# A nanobody on the strand and helix of a DUF2249 protein

The surface covered by this nanobody ran along an alanine-rich strand and onto a neighbouring helix of its target, a DUF2249 domain-containing protein from Oxalobacteraceae. All structures were modelled, and each verdict on binding was a prediction from a computed score, not a measurement.

Target sequence: MSAATAAAAFLDVSGLLPPEPMERILEALATLPPDMALQVLIDREPFPLYRVLERHAYRHRLTPRDDGRFDLAIQKRSCNEH

Starting nanobody: EVQLVESGGGVVQPGGSLRLSCAASGFTFSDYLMSWVRQAPGKGPEWVSRINSNGNYTYYADSVKGRFTISRDNSKNTLYLQMNSLRPEDTALYYCARWDYRSKVWISSSQGTLVTVSS

Numbering is sequential along each chain, not by an antibody scheme. The binder's third hypervariable loop, CDR3, paired backbone to backbone with the strand at target Ala8 and Phe10. Binder framework residues Val37, Pro45, Trp47 and Tyr95 gathered around that phenylalanine.

## CDR3 between helix and strand

The first variant combined Y57L, K104R and W106F. Binder Tyr57 had no lasting contact, Lys104 lay against target Arg24 with a backbone hydrogen bond, and Trp106 paired with target Phe10. The score was essentially unchanged, and the starting design remained the baseline. Phe106 kept the pairing, while Arg104 formed a salt bridge to target Glu27, perhaps offset by repulsion from Arg24 and hydrogen bonds lost elsewhere.

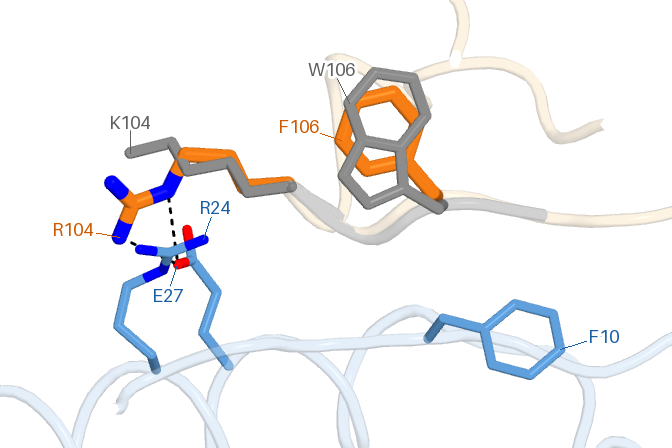
K104R and W106F, with old side chains gray, new ones orange, and target Phe10, Arg24 and Glu27 blue. Only one of the repeated predictions is pictured each time, with dashes for its possible hydrogen bonds; the text follows the consensus of the predictions, so the two can differ.

S103R and S108D replaced serines that respectively touched target Leu32 and paired with target Ala8. The modelled interaction became far weaker. No reliable pose emerged, possibly because charges were costly beside these nonpolar residues.

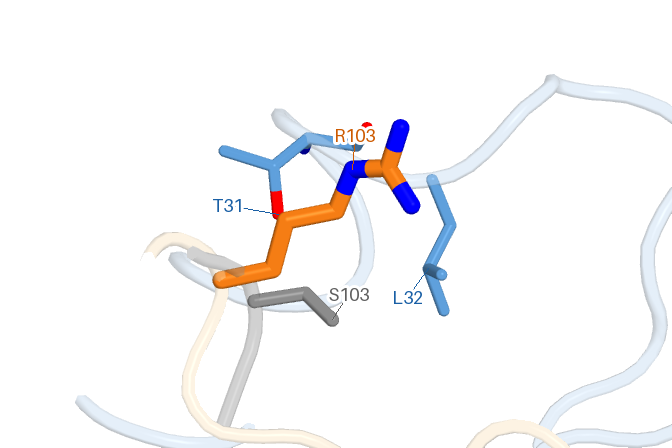
S103R, overlaid on the baseline pose, with target Thr31 and Leu32.

K104W, V105M and I107L altered the contact with target Arg24, a valine nestled among target Ala9, Leu11 and Leu32, and an isoleucine resting on target Met36. This variant greatly underperformed in silico. Its placement was uncertain, but methionine may have been too long for the valine's niche.

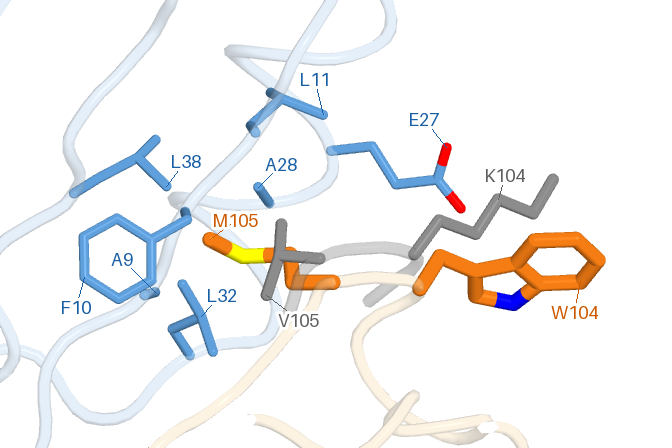
K104W and V105M on the baseline pose, near target Ala9, Leu11, Glu27 and Leu32.

R102T, S103A and W106F changed residues that grazed target Glu27, touched Leu32 and paired with Phe10, respectively. The result was inferior by the score. Thr102 and Ala103 both reached target Thr31, but binder Lys104 stopped packing against Arg24, and binder Gln39 and Ser110 lost hydrogen bonds. Those losses plausibly outweighed the gain.

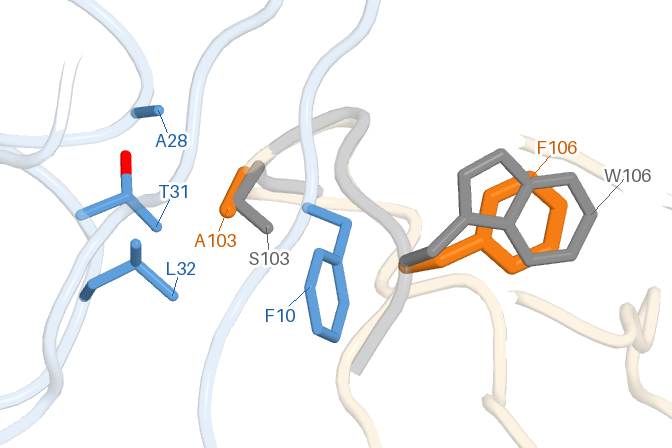
S103A and W106F with target Phe10, Ala28, Thr31 and Leu32.

## The nonpolar patch around target Leu32

K104R, V105L and I107G revisited the contacts with target Arg24, the Leu11–Leu32 niche and Met36. Together they were predicted to weaken binding greatly. No dependable complex was obtained; leucine may have fitted poorly, or glycine loosened the loop.

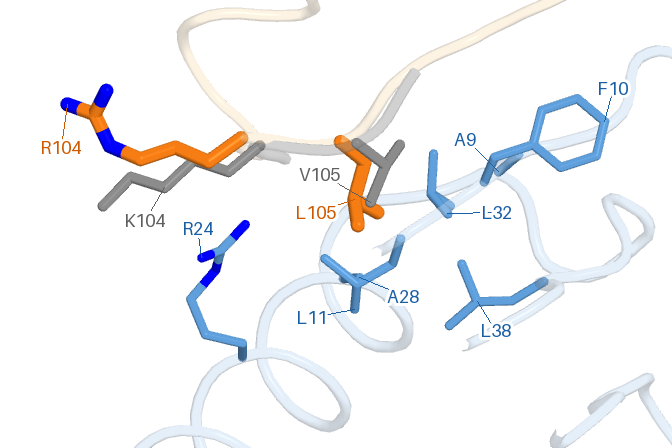
K104R and V105L on the baseline pose, near target Leu11, Arg24 and Leu32.

S103N, I107F and S108P replaced the partners of target Leu32, Met36 and Ala8. The variant was far inferior by the score, and its pose was unresolved. Proline lacks an amide hydrogen and restricts the backbone, so it could have disrupted strand pairing.

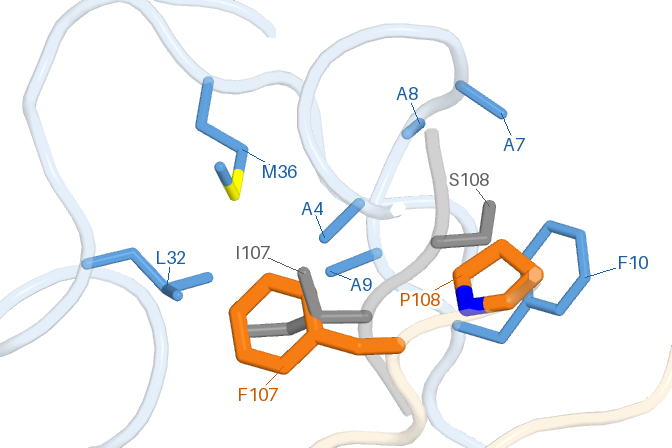
I107F and S108P with target Ala8, Phe10, Leu32 and Met36.

V105Y and W106Y put tyrosines in place of the niche-filling valine and the tryptophan paired with target Phe10. The modelled interaction weakened sharply. Contacts could not be assigned, although a ring at position 105 was probably too bulky.

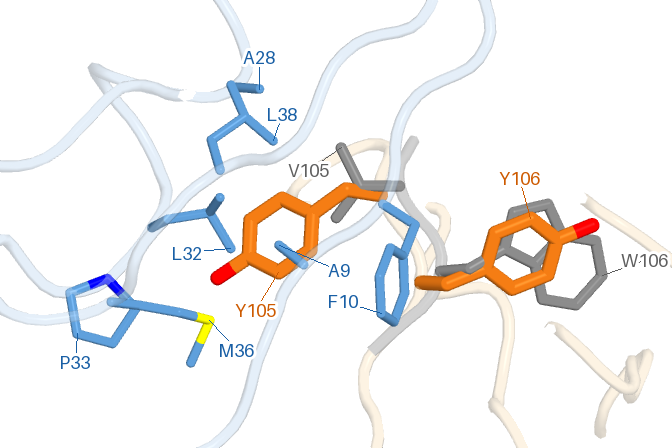
V105Y and W106Y on the baseline pose, near target Ala9, Phe10 and Leu32.

Next came W99Y, S103V and V105K. Binder Trp99 had only brushed target Arg24, while Ser103 and Val105 shared target Leu32. The combination underperformed severely in silico and gave no trustworthy pose. Burying lysine's charge among leucines was a likely liability.

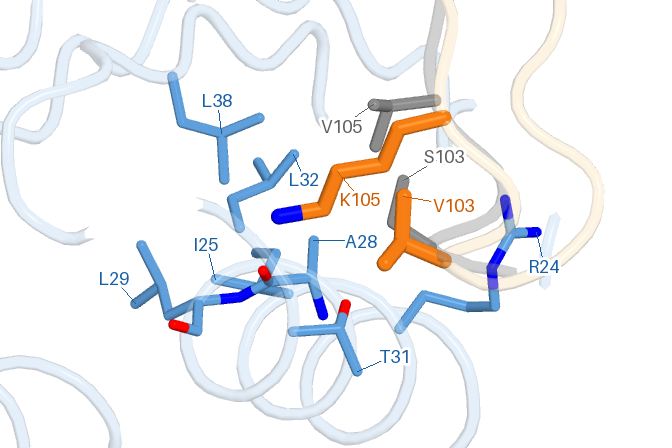
V105K and S103V on the baseline pose, near target Ala28, Thr31 and Leu32.

R102H, K104L and V105L changed the basic residues beside target Glu27 and Arg24, along with the valine in the niche. Binding was predicted to weaken greatly. The geometry remained unclear, so lost charge near Glu27 and a misfitting Leu105 were both possible causes.

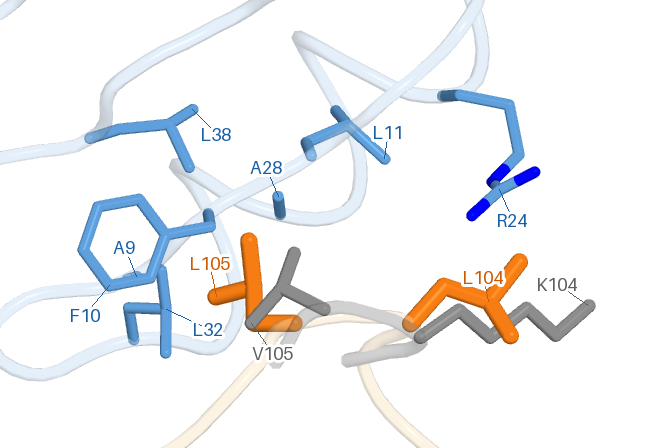
V105L and K104L on the baseline pose, near target Leu11, Arg24 and Leu32.

## The paired strand and its flanks

L33F, at a binder position without persistent contact, accompanied W106F and I107D, at the partners of target Phe10 and Met36. By the score, this variant was far inferior. It could not be placed reliably; aspartate may have been unwelcome against methionine.

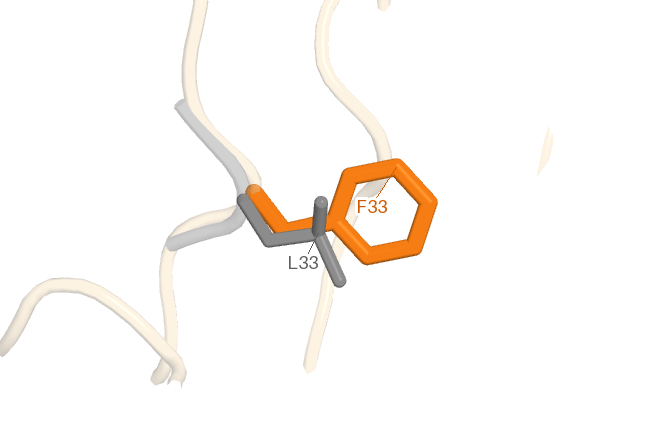
L33F on the baseline pose, with no target residue near enough to draw.

I107F and S108M enlarged the residues meeting target Met36 and Ala8. The modelled interaction got weaker. Phe107 additionally reached target Ala9 and Leu32, and Met108 kept its backbone bond while touching Phe10. However, binder Trp47 lost target Phe10 and Leu11, and the hydrogen bond between the two chains' Gln39 residues disappeared, suggesting that extra bulk displaced the framework.

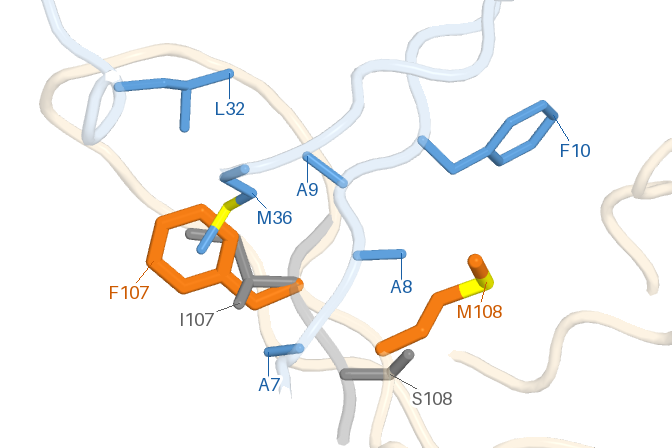
I107F and S108M with target Ala8, Ala9, Phe10, Leu32 and Met36.

L33Y, W106F and I107A again changed the noncontacting leucine and the partners of target Phe10 and Met36. The variant underperformed by a wide margin in silico. Without a credible pose, no contacts explained the result.

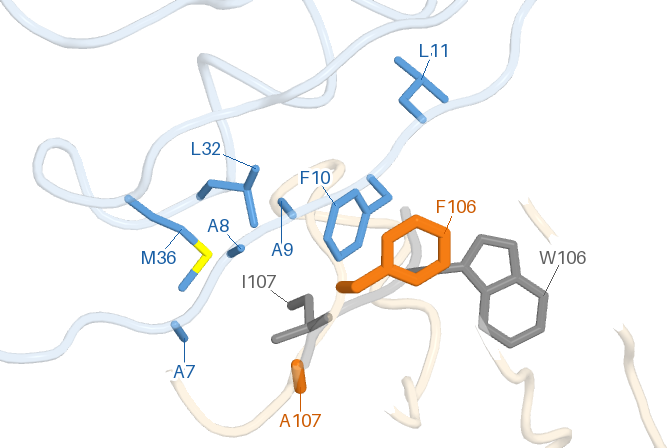
W106F and I107A on the baseline pose, near target Ala9, Phe10 and Met36.

K104G and W106F altered residues hydrogen-bonded through their backbones to target Arg24 and Phe10. The pair was predicted to weaken binding drastically, and no convincing pose was found. Glycine may have made the loop too flexible while removing side-chain contact with the helix.

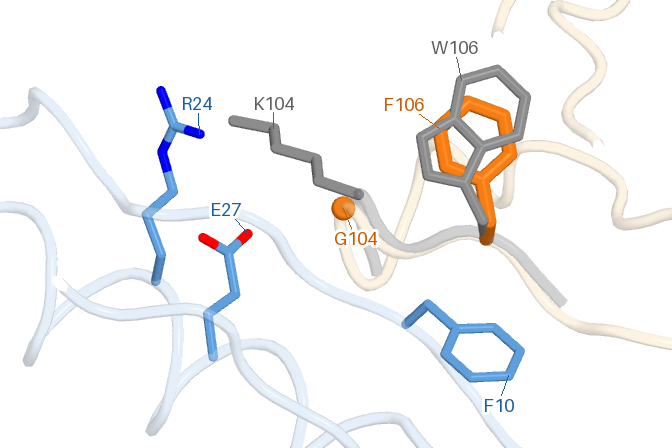
W106F and K104G with target Phe10, Arg24 and Glu27.

R102Y, K104P and S108T affected the glancing contact with target Glu27 and the residues bonded to Arg24 and Ala8. The modelled interaction became much weaker. Its arrangement was uncertain, though proline might have distorted the backbone facing Arg24.

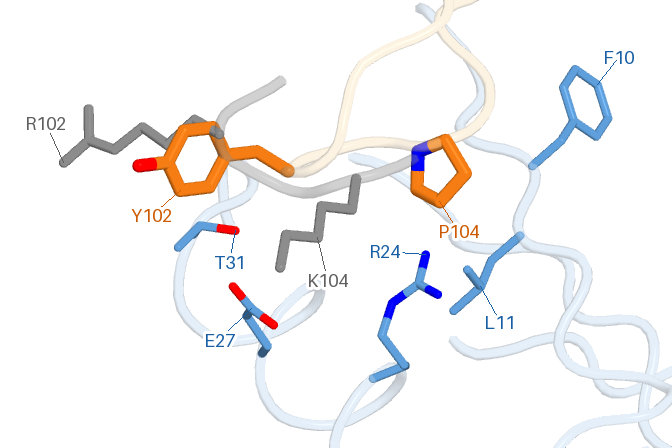
K104P and R102Y on the baseline pose, near target Arg24, Glu27 and Thr31.

W99Q, V105L and S108V replaced residues that skimmed target Arg24, filled the niche and paired with Ala8. The variant proved far inferior by the score. Gln99 made no stable contact, and Leu105 retained target Leu11 but lost Ala9 and Leu32. Val108 pressed against target Ala8 and Phe10, while binder Trp47 lost Phe10 and Leu11 and the Gln39 bond vanished. New contacts from binder Lys104 and Trp106 to target Asp12 apparently could not compensate.

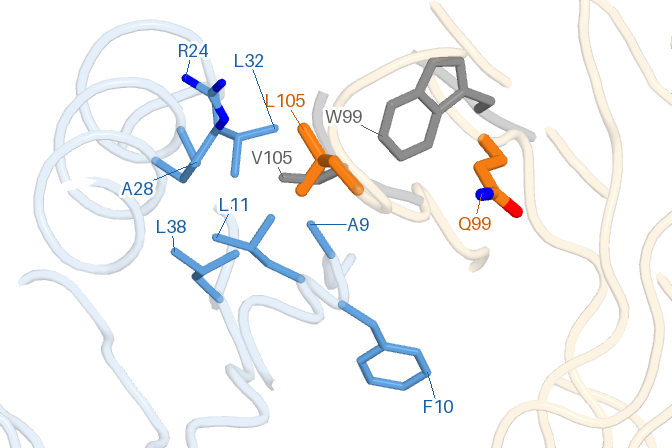
V105L and W99Q with target Ala9, Leu11, Arg24 and Leu32.

## The helix face

R102K and S103A changed the arginine grazing target Glu27 and the serine against Leu32. This variant outperformed the starting design in silico and became the baseline. Lys102 made only slight contact, whereas Ala103 lay against both target Thr31 and Leu32. A methyl group plausibly suited that surface better than a polar side chain, although the same contacts had not sufficed alongside R102T and W106F.

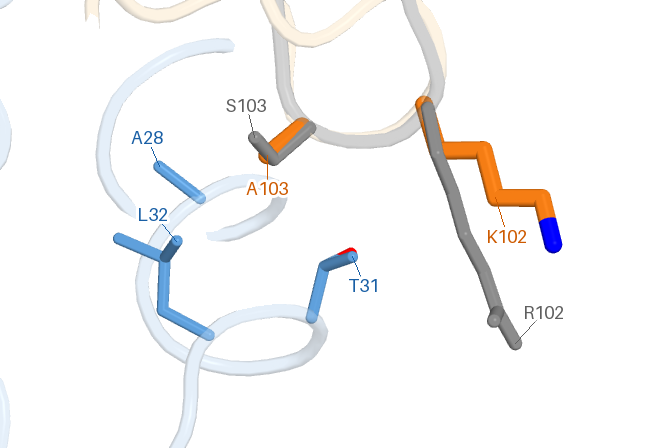
S103A and R102K with target Ala28, Thr31 and Leu32.

On that baseline came K102R, K104R and I107A. Lys102 had brushed target Glu27 and Thr31, Lys104 now bridged to Glu27 besides bonding to Arg24, and Ile107 rested on Met36. The variant was superior by the score and was carried forward. The restored Arg102 stayed peripheral, and Ala107 gave up Met36, merely skimming target Ala8 and Ala9. Arg104 kept the salt bridge and backbone bond and packed against Arg24 despite their like charges. Its broad guanidinium group may have helped, but no mutation was isolated, and both K104R and I107A had appeared in variants that brought no gain.

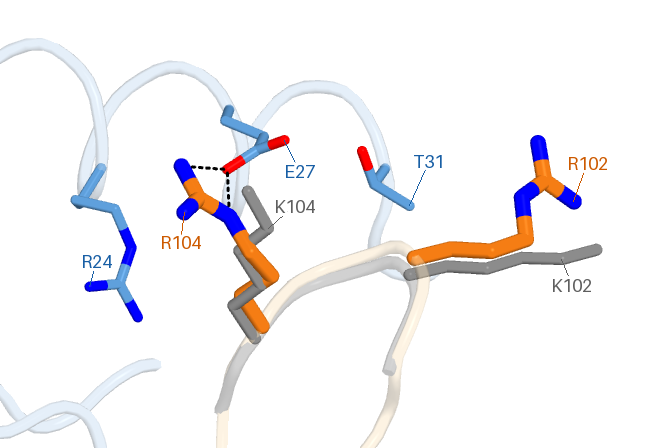
K104R and K102R with target Arg24, Glu27 and Thr31.

## The interface as a whole

This last variant was the best overall, differing from the start by S103A, K104R and I107A. It far outperformed the start in silico, although its interface was predicted with only moderate confidence.

Final nanobody: EVQLVESGGGVVQPGGSLRLSCAASGFTFSDYLMSWVRQAPGKGPEWVSRINSNGNYTYYADSVKGRFTISRDNSKNTLYLQMNSLRPEDTALYYCARWDYRARVWASSSQGTLVTVSS

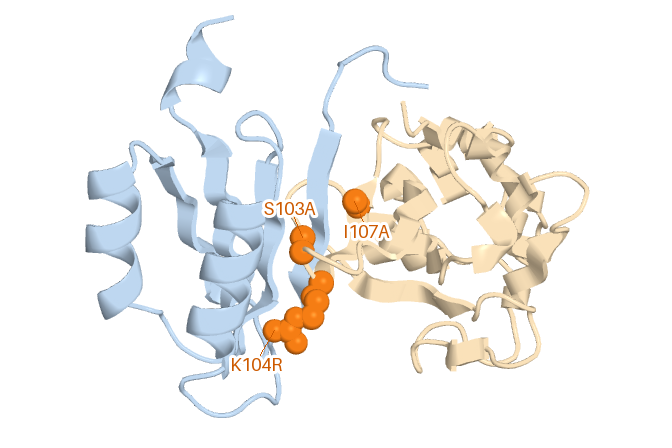
The final complex, with the target pale blue, the binder pale orange, and side chains differing from the start as orange spheres.

The predictions favored a binder that kept Val37, Pro45, Trp47 and Tyr95 around target Phe10, with backbone pairing through Trp106 and a small Ser108. They also favored compact Val105 in the nonpolar niche, alanine at 103, and a long positive side chain at 104 near target Glu27. Position 107 could be small in a suitable context, so contact with target Met36 appeared dispensable.

The changes to avoid were larger or charged residues at 105, replacements of Ser108, and uncharged residues at 104. Every variant carrying one underperformed in silico, though always in company with other mutations. Extra loop contacts were not rewarded when binder Trp47 lost its hold on target Phe10 and Leu11.